The target is a TerB family tellurite resistance protein from Cryomorphaceae, possibly a single domain of it: MEATLSKDTVALIDKLKSLVEKKGIVKDDVVKLLTELRPHFIEQKEPLITRVTRLTAEYIDDKGTFDINLLAEEDEEGNIDQDIDMNSEDSFNDVKENFLYLLDLFAHPENSVNKEELQRIKAIYLDRDMF

The starting binder is a nanobody, numbered sequentially along its chain: QVQLVESGGGLAKPGGSLRLSCVATGTGFNIIFMGWYRQAPGKDRELVAEIFINGTIKYADSVKGRFTISRDDAKNAVYLQMSDLKSEDTAVYYCNIDAVPYSGSRGLGRDYWGQGTRVTVSS

A model of the two together, with the target as the first chain:
């Protein structure tokens, strides 16, 4: 059962998007909003998003940023580099773009492609011993 | 502090059955997820089955129709009934829970893992 998100949930997602668009990943602010958001996903019976929300908050709390390249593509050998190059001049924008992508997945739980992406992201976290 | 006590692993023949059990001990928490992951030699750990607090269940495609997960919130226990076992089910099976303290002050909770129980399926 994949209900439309509540107004309060949408508002929190939008608030988090706006914060990140304006300031990037400010660790304490982002972790706080993700923490506030998780009970809403629990109430709306969104188990996959519920798990990914916590893991994301823990990752950012531990690392201080979101240096995971969710938008990475396979190279010709089938390898995927899941890390954002934090020494790159583009790193600030890459972090923002990847985190905003994740928030777009949270905002549209009814979309089956988004669910597949969230499963992949959970697998990335498992691979990194996040849980 | 939450601690997980696993039991029920062992040796089975193809087509056989095993039942895994895991009890979360300790007090002062609500369990959001309970579930089972497994890891075969040389492979990544993968989800087998998990149950969300509202009863929603997720199974790996490879075990659907053969494995059944259940939880008993009164006992803080999760069970995995494994039927029609195959050699590819051979792995160490890990109990996993996502638990939040009653205080609610953190809101996020954390994962707890069992030490693992070995399941071997061979003729």
């Amino acid at each position: 059962m994949e209900a439309t998100l509540s107004k309060d949930t949408v508002a929190l997602i939008d608030k988090l998007k706006s914060l990140v668009e304006k300031k990037g990943i400010v660790k304490d602010d982002v972790v706080k909003l993700l923490t506030e958001l998780r009970p809403h996903f629990i109430e709306q019976k969104e188990p996959l998003i519920t798990r990914v929300t916590r893991l994301t908050a823990e990752y950012i709390d531990d690392k201080g940023t979101f240096d995971i390249n969710l938008l990475a593509e396979e190279d010709e050998e089938g390898n995927i580099d899941q890390d954002i190059d934090m020494n790159s001049e583009d790193s600030f924008n890459d972090v923002k773009e990847n985190f905003l992508y994740l928030l777009d997945l949270f905002a549209h739980p009814e979309n089956s492609v988004n669910k597949e992406e969230l499963q992949r992201i959970k697998a990335i976290y498992l691979d990194r011993d996040m849980f | 502090q939450v601690q997980l006590v696993e039991s029920g692993g062992g040796l089975a023949k193809p087509g056989g059955s095993l039942r895994l059990s895991c009890v979360a001990t300790g007090t002062g928490f609500n369990i959001i997820f309970m579930g089972w992951y497994r890891q075969a030699p040389g492979k990544d750990r993968e989800l087998v089955a998990e149950i969300f607090i509202n009863g929603t269940i997720k199974y790996a495609d490879s075990v659907k129709g053969r494995f059944t997960i259940s939880r008993d919130d009164a006992k803080n226990a999760v069970y995995l009934q494994m039927s029609d076992l195959k050699s590819e089910d051979t792995a160490v099976y890990y109990c996993n829970i996502d638990a939040v303290p009653y205080s609610g002050s953190r809101g996020l909770g954390r994962d707890y893992w069992g030490q693992g129980t070995r399941v071997t399926v061979s003729s």

All structures and outcomes here are computed rather than measured, with each effect reflecting how a model rates the predicted interface.

Q: Step 1 applies F33Q+N54I+N96A to the starting design, the first baseline. Binder F33 (CDR1) rests on target P47, T50 and R51, N54 (CDR2) grazes target K45, and N96 (CDR3) hydrogen-bonds to target R51. What happens?

A: The predicted loss is large, and no reliable pose emerges. Removing both an aromatic ring and a hydrogen bond around target R51 may be responsible.

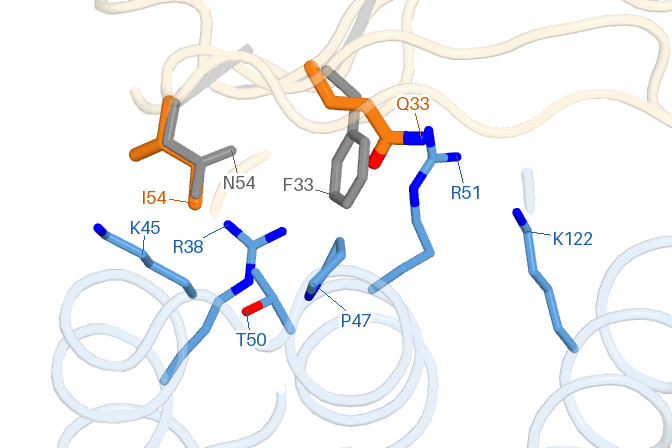
F33Q+N54I on the baseline pose near target K45, P47, T50 and R51, with old side chains gray, new ones orange and target residues blue. In every panel, a dashed line is a polar contact in that particular model; the description keeps to bonds found in a majority of the models.

Q: Step 2 is F52L+N96E+G107R. Binder F52 (CDR2) lies against target K45, P47 and T50, N96 bonds to target R51, and G107 (CDR3) brushes target T35 and R38. How does it fare?

A: It is predicted to weaken binding greatly, again without a trustworthy pose. The new arginine might be repelled by target R38, but no replacement is isolated.

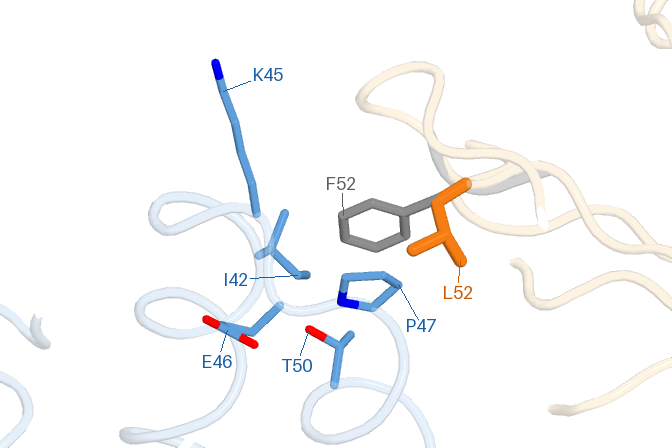
F52L on the baseline pose, near target K45, P47 and T50.

Q: Step 3 tries F33I+G107N, replacing the ring on target P47, T50 and R51 and the glycine beside target T35 and R38. What follows?

A: A large predicted loss, with the binder's placement uncertain. Isoleucine may lack the flat face this patch suits, or the loop may need glycine's flexibility.

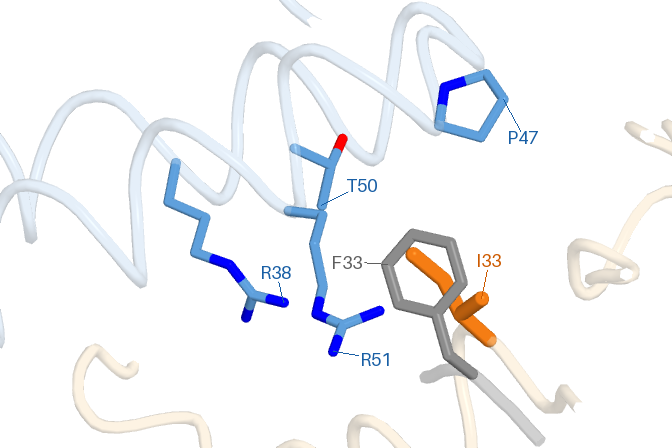
F33I near target P47, T50 and R51.

Q: Step 4 makes K58E+D98E+R106P. Binder K58 (CDR2) skims target Q119. In CDR3, D98 forms salt bridges with target R38 and R54, while R106 has no consistent partner. What is the effect?

A: This is predicted to strengthen binding and becomes the baseline. Binder E58 hydrogen-bonds to target Q119 and pairs with K122, E98 keeps both bridges, and P106 grazes target P39. Shedding positive charge near these basic target residues plausibly outweighs the contacts that binder I32 and L108 lose.

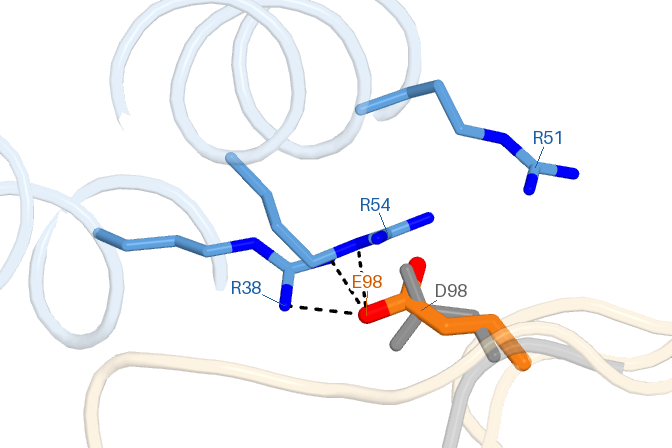
D98E beside target R38, R51 and R54.

Q: Step 5 is F52Y+G109T. Binder F52 covers target K45, E46, P47 and T50, and G109 (CDR3) lightly meets target R38, R54 and E58. Better or worse?

A: The model predicts a large loss and cannot settle on a pose. Either the added hydroxyl or a branched side chain in place of glycine could crowd the interface.

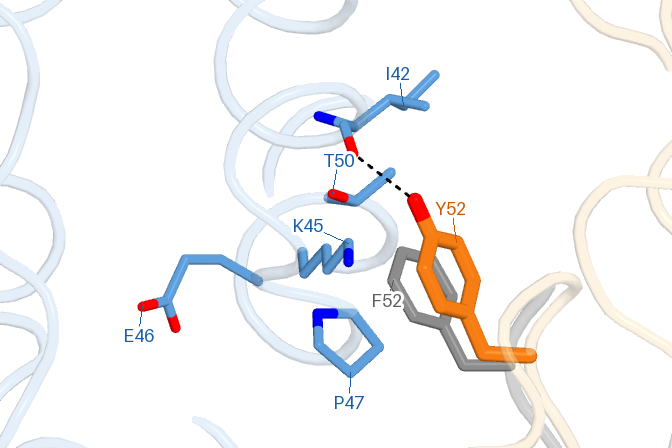
F52Y near target K45, E46, P47 and T50.

Q: Step 6 introduces N96D+P106D, where binder N96 bonds to target R51 and P106 grazes target P39. What do the two acids do?

A: They are predicted to weaken binding sharply. D96 hardly reaches target R51, and D106 finds no steady partner. Binder E98 gains a bridge to R51, but D111 loses its own and binder E58 parts from target K122. The extra charge may disturb the existing pairings.

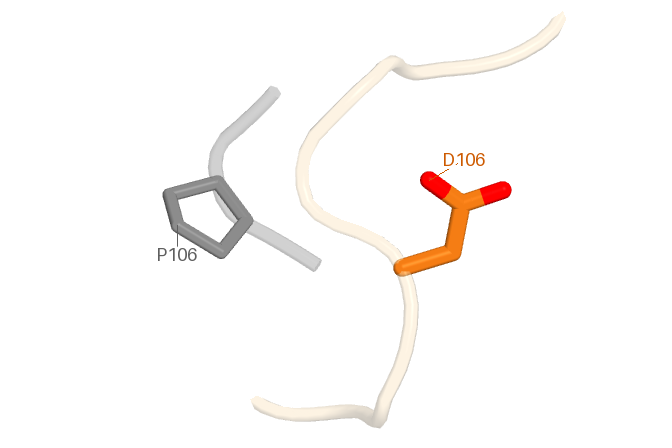
P106D, with the old binder laid onto the new pose and no target residue close enough to draw.

Q: Step 7 combines I32Y+L108V+D111E. Binder I32 (CDR1) skims target R38, I42 and T50. In CDR3, L108 leans on target T35, and D111 bridges target R51 and R54 while touching F131. What results?

A: A large predicted loss. Y32 packs against target I42 and E111 keeps both bridges, but V108 only brushes T35, and binder E111 and framework Y37 no longer pack on target F131. The larger residues at 32 and 111 may shift the fit.

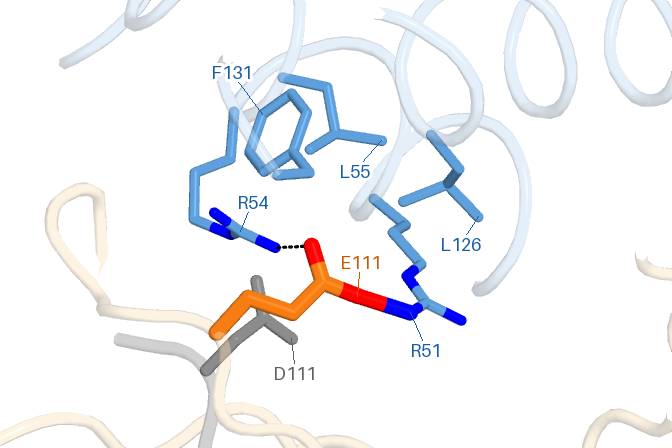
D111E near target R51, R54 and F131.

Q: Step 8 pairs T56V+L108V. Binder T56 (CDR2) sits on target P47, and L108 on target T35. How does this compare?

A: It brings a predicted gain and is the new baseline. V56 stays on P47, and the backbone of V108 hydrogen-bonds to target R38. Nonpolar valine probably suits the proline ring better than threonine, though either replacement could contribute.

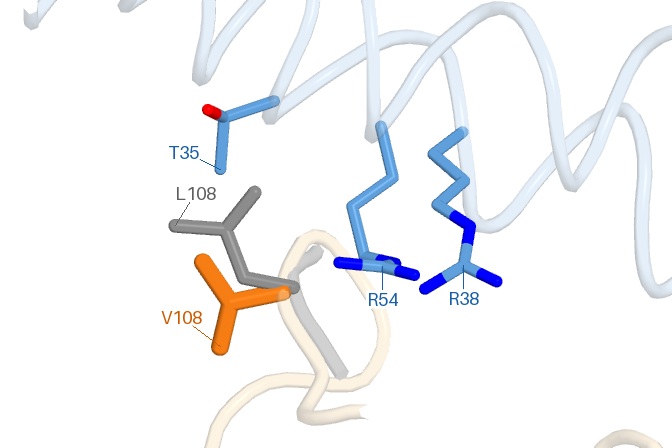
L108V near target T35, R38 and R54.

Q: Step 9 is F52S+N54R. Binder F52 spans target I42, K45, P47 and T50, and N54 rests against target K45. What changes?

A: Predicted binding weakens greatly. S52 keeps just a slight touch on P47, binder R54 lies against target K45, and V108 loses its backbone bond. Serine is probably too small for this patch, and arginine beside lysine may add repulsion.

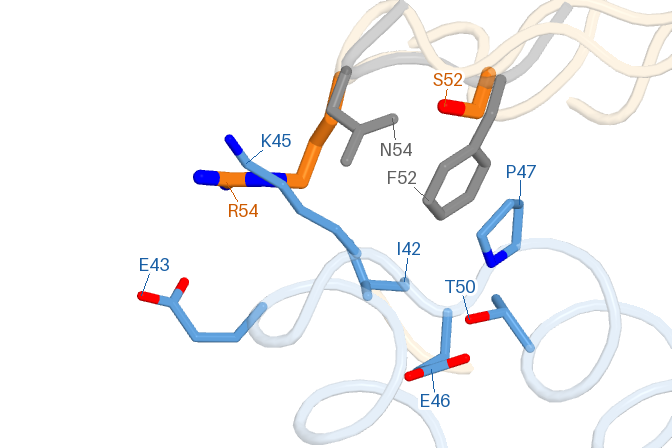
F52S+N54R near target I42, K45, P47 and T50.

Q: Step 10 tests F52M+V108L, changing the same ring and the valine whose backbone bonds to target R38. What is the outcome?

A: Predicted binding is about level, so the baseline stays. M52 covers target I42, P47 and T50, and L108 trades the bond for packing on target T35 and R54. A flexible nonpolar chain seems able to stand in for the ring.

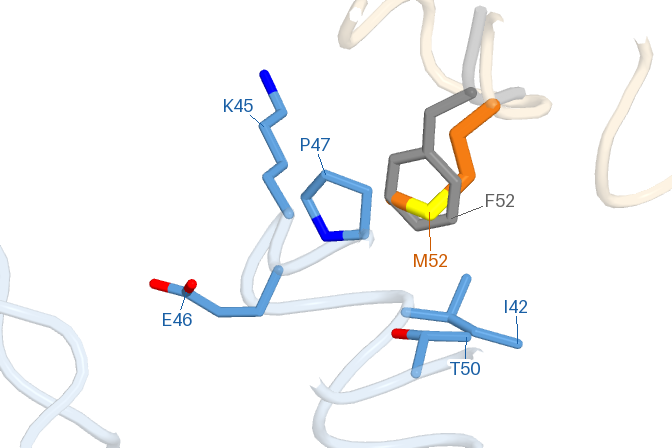
F52M near target I42, P47 and T50.

Q: Step 11 makes I53Y+N96W+E98Q. Binder I53 (CDR2) grazes target I42, N96 bonds to target R51, and E98 bridges target R38 and R54. Which way does it go?

A: Toward a plain predicted loss. Y53 packs on I42 and bonds to its backbone, W96 lies against R51, and Q98 hydrogen-bonds to R38. The added packing apparently cannot repay two lost salt bridges and the N96 bond.

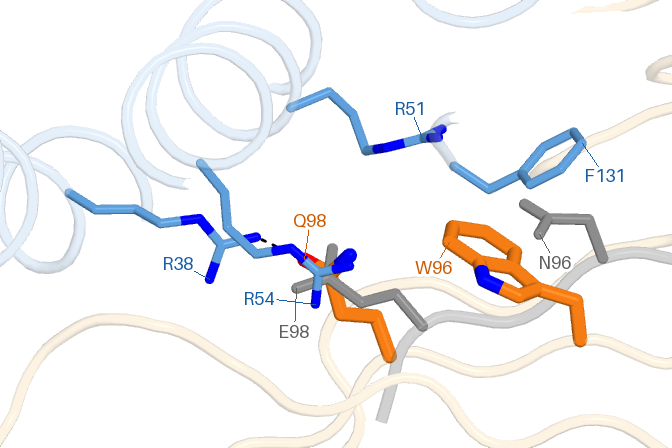
N96W+E98Q near target R38, R51 and R54.

Q: Step 12 is F33T+F52L. These two binder rings share target P47 and T50, with F33 also reaching R51 and F52 reaching I42 and K45. What happens?

A: The pair is predicted to weaken binding severely. T33 only skims target R38 and R51, while L52 packs on P47 alone. Shrinking both residues likely leaves their shared patch poorly covered.

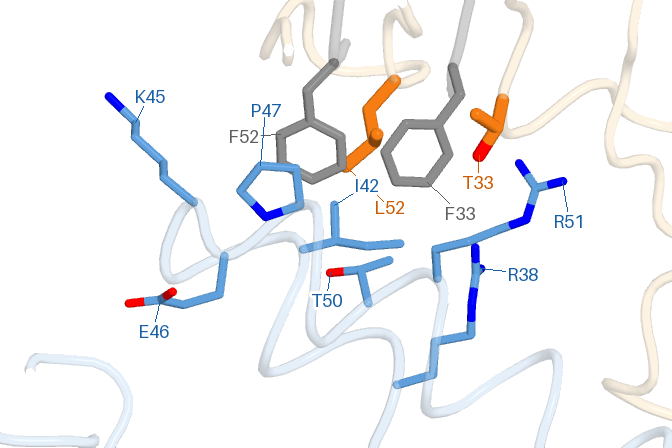
F33T+F52L near target P47, T50 and R51.

Q: Step 13 tries I32T+D111T. Binder I32 brushes target R38 and T50, and D111 bridges target R51 and R54 and touches F131. How does it fare?

A: The predicted loss is large. T32 hydrogen-bonds to target R38 and T111 to target R54, but both bridges from position 111 vanish, as does its packing on F131. Neutral bonds seem a poor substitute for charge pairing here.

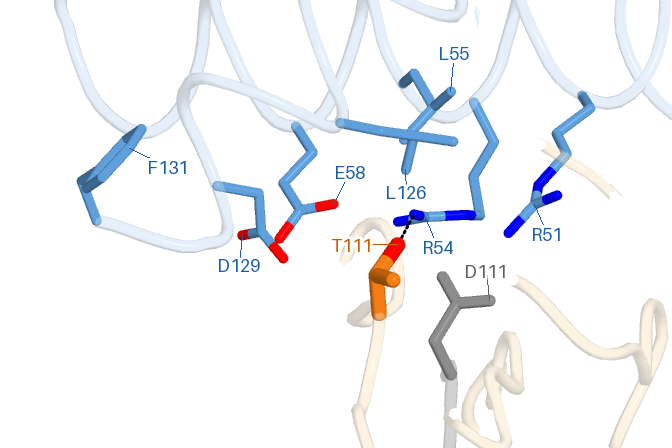
D111T near target R51, R54 and F131.

Q: Step 14 applies P106W+G109V. Binder P106 now rests on target P39, and G109 skims target R38, R54 and E58. What does the added bulk do?

A: It gives a large predicted loss. W106 packs on target T35 and P39, and V109 on target R54, yet V108 loses its backbone bond, and binder Y37 and D111 leave target F131. Replacing proline and glycine may distort CDR3.

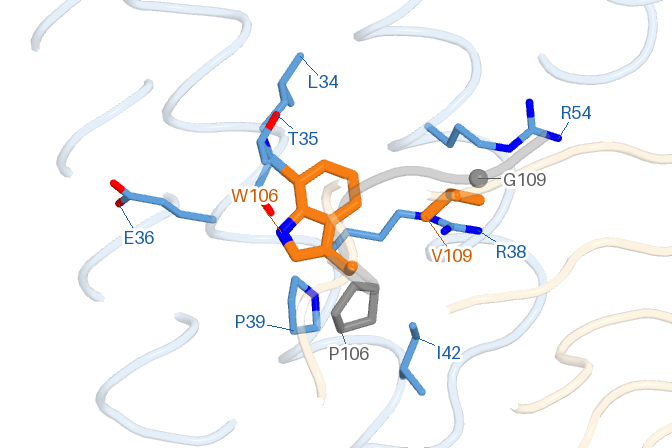
P106W+G109V near target T35, P39 and R54.

Q: Step 15 is F52L+E58L. Binder F52 spans target I42, K45, P47 and T50, and binder E58 bonds to target Q119 and bridges K122. What follows?

A: This is predicted to strengthen binding, and the baseline moves here. L52 packs on target K45 and P47, while L58 gives up the polar contacts to rest on target L48. Binder N54 gains a bond to the target I42 backbone, and the P106 backbone one to target R38. The leucine pairing may drive the gain, and F52L's earlier losses may reflect the replacements that accompanied it.

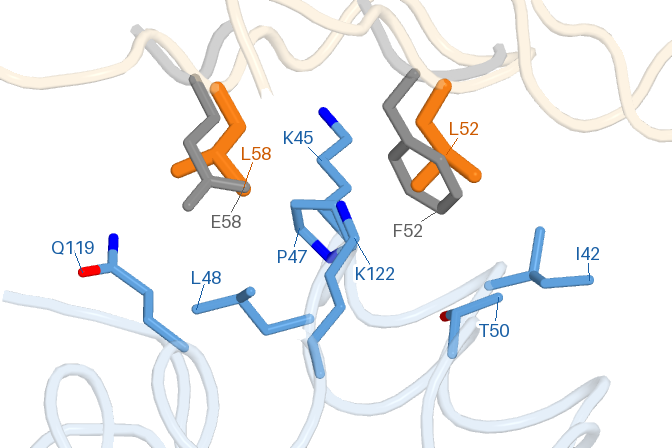
F52L+E58L near target K45, P47, L48, Q119 and K122.

Q: Step 16 makes F33H+N96W, changing the ring on target P47, T50 and R51 and the asparagine bonded to R51. What is the effect?

A: A large predicted loss, with no dependable pose. Both contacts with target R51 change at once, and polar histidine may not match phenylalanine's packing.

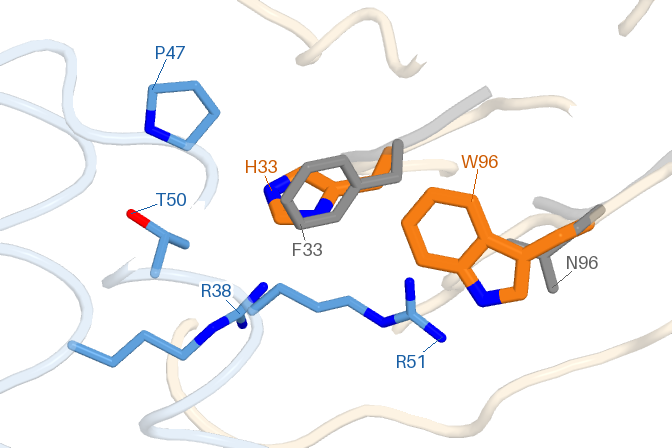
F33H+N96W near target P47, T50 and R51.

The best design comes from step 15. It carries F52L+T56V+K58L+D98E+R106P+L108V, with a confidently modelled interface and a large predicted gain over the start: QVQLVESGGGLAKPGGSLRLSCVATGTGFNIIFMGWYRQAPGKDRELVAEILINGVILYADSVKGRFTISRDDAKNAVYLQMSDLKSEDTAVYYCNIEAVPYSGSPGVGRDYWGQGTRVTVSS

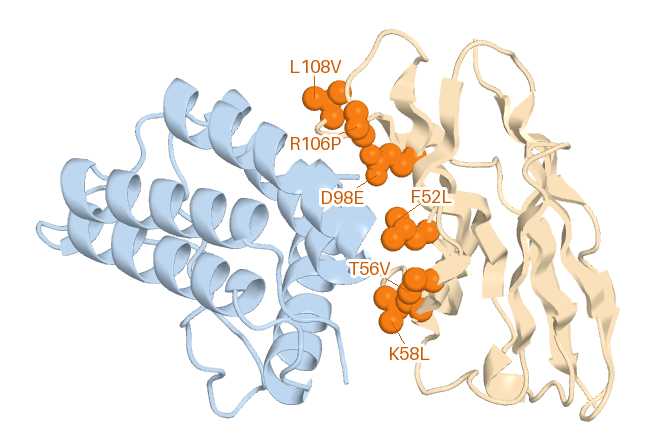
The final complex, with the target pale blue, the binder pale orange and side chains that differ from the start as orange spheres.

Against this target, the predictions favor nonpolar cover around K45, P47, L48 and T50, supplied by binder F33, L52, V56 and L58. Position 52 can also accommodate phenylalanine or methionine. Target R38, R51, R54 and K122 are best met by the binder's acids E50, E98 and D111, with neutral N96 bonding to R51. Binder P106 and V108 offer backbone bonds to target R38, and framework Y37 and W113 cover target L126 and F131.

The predictions disfavor replacing binder F33, N96, D111, G107 or G109, neutralizing E98, or putting serine or tyrosine at 52. Each was tried only alongside other replacements, so the individual effects remain inferences.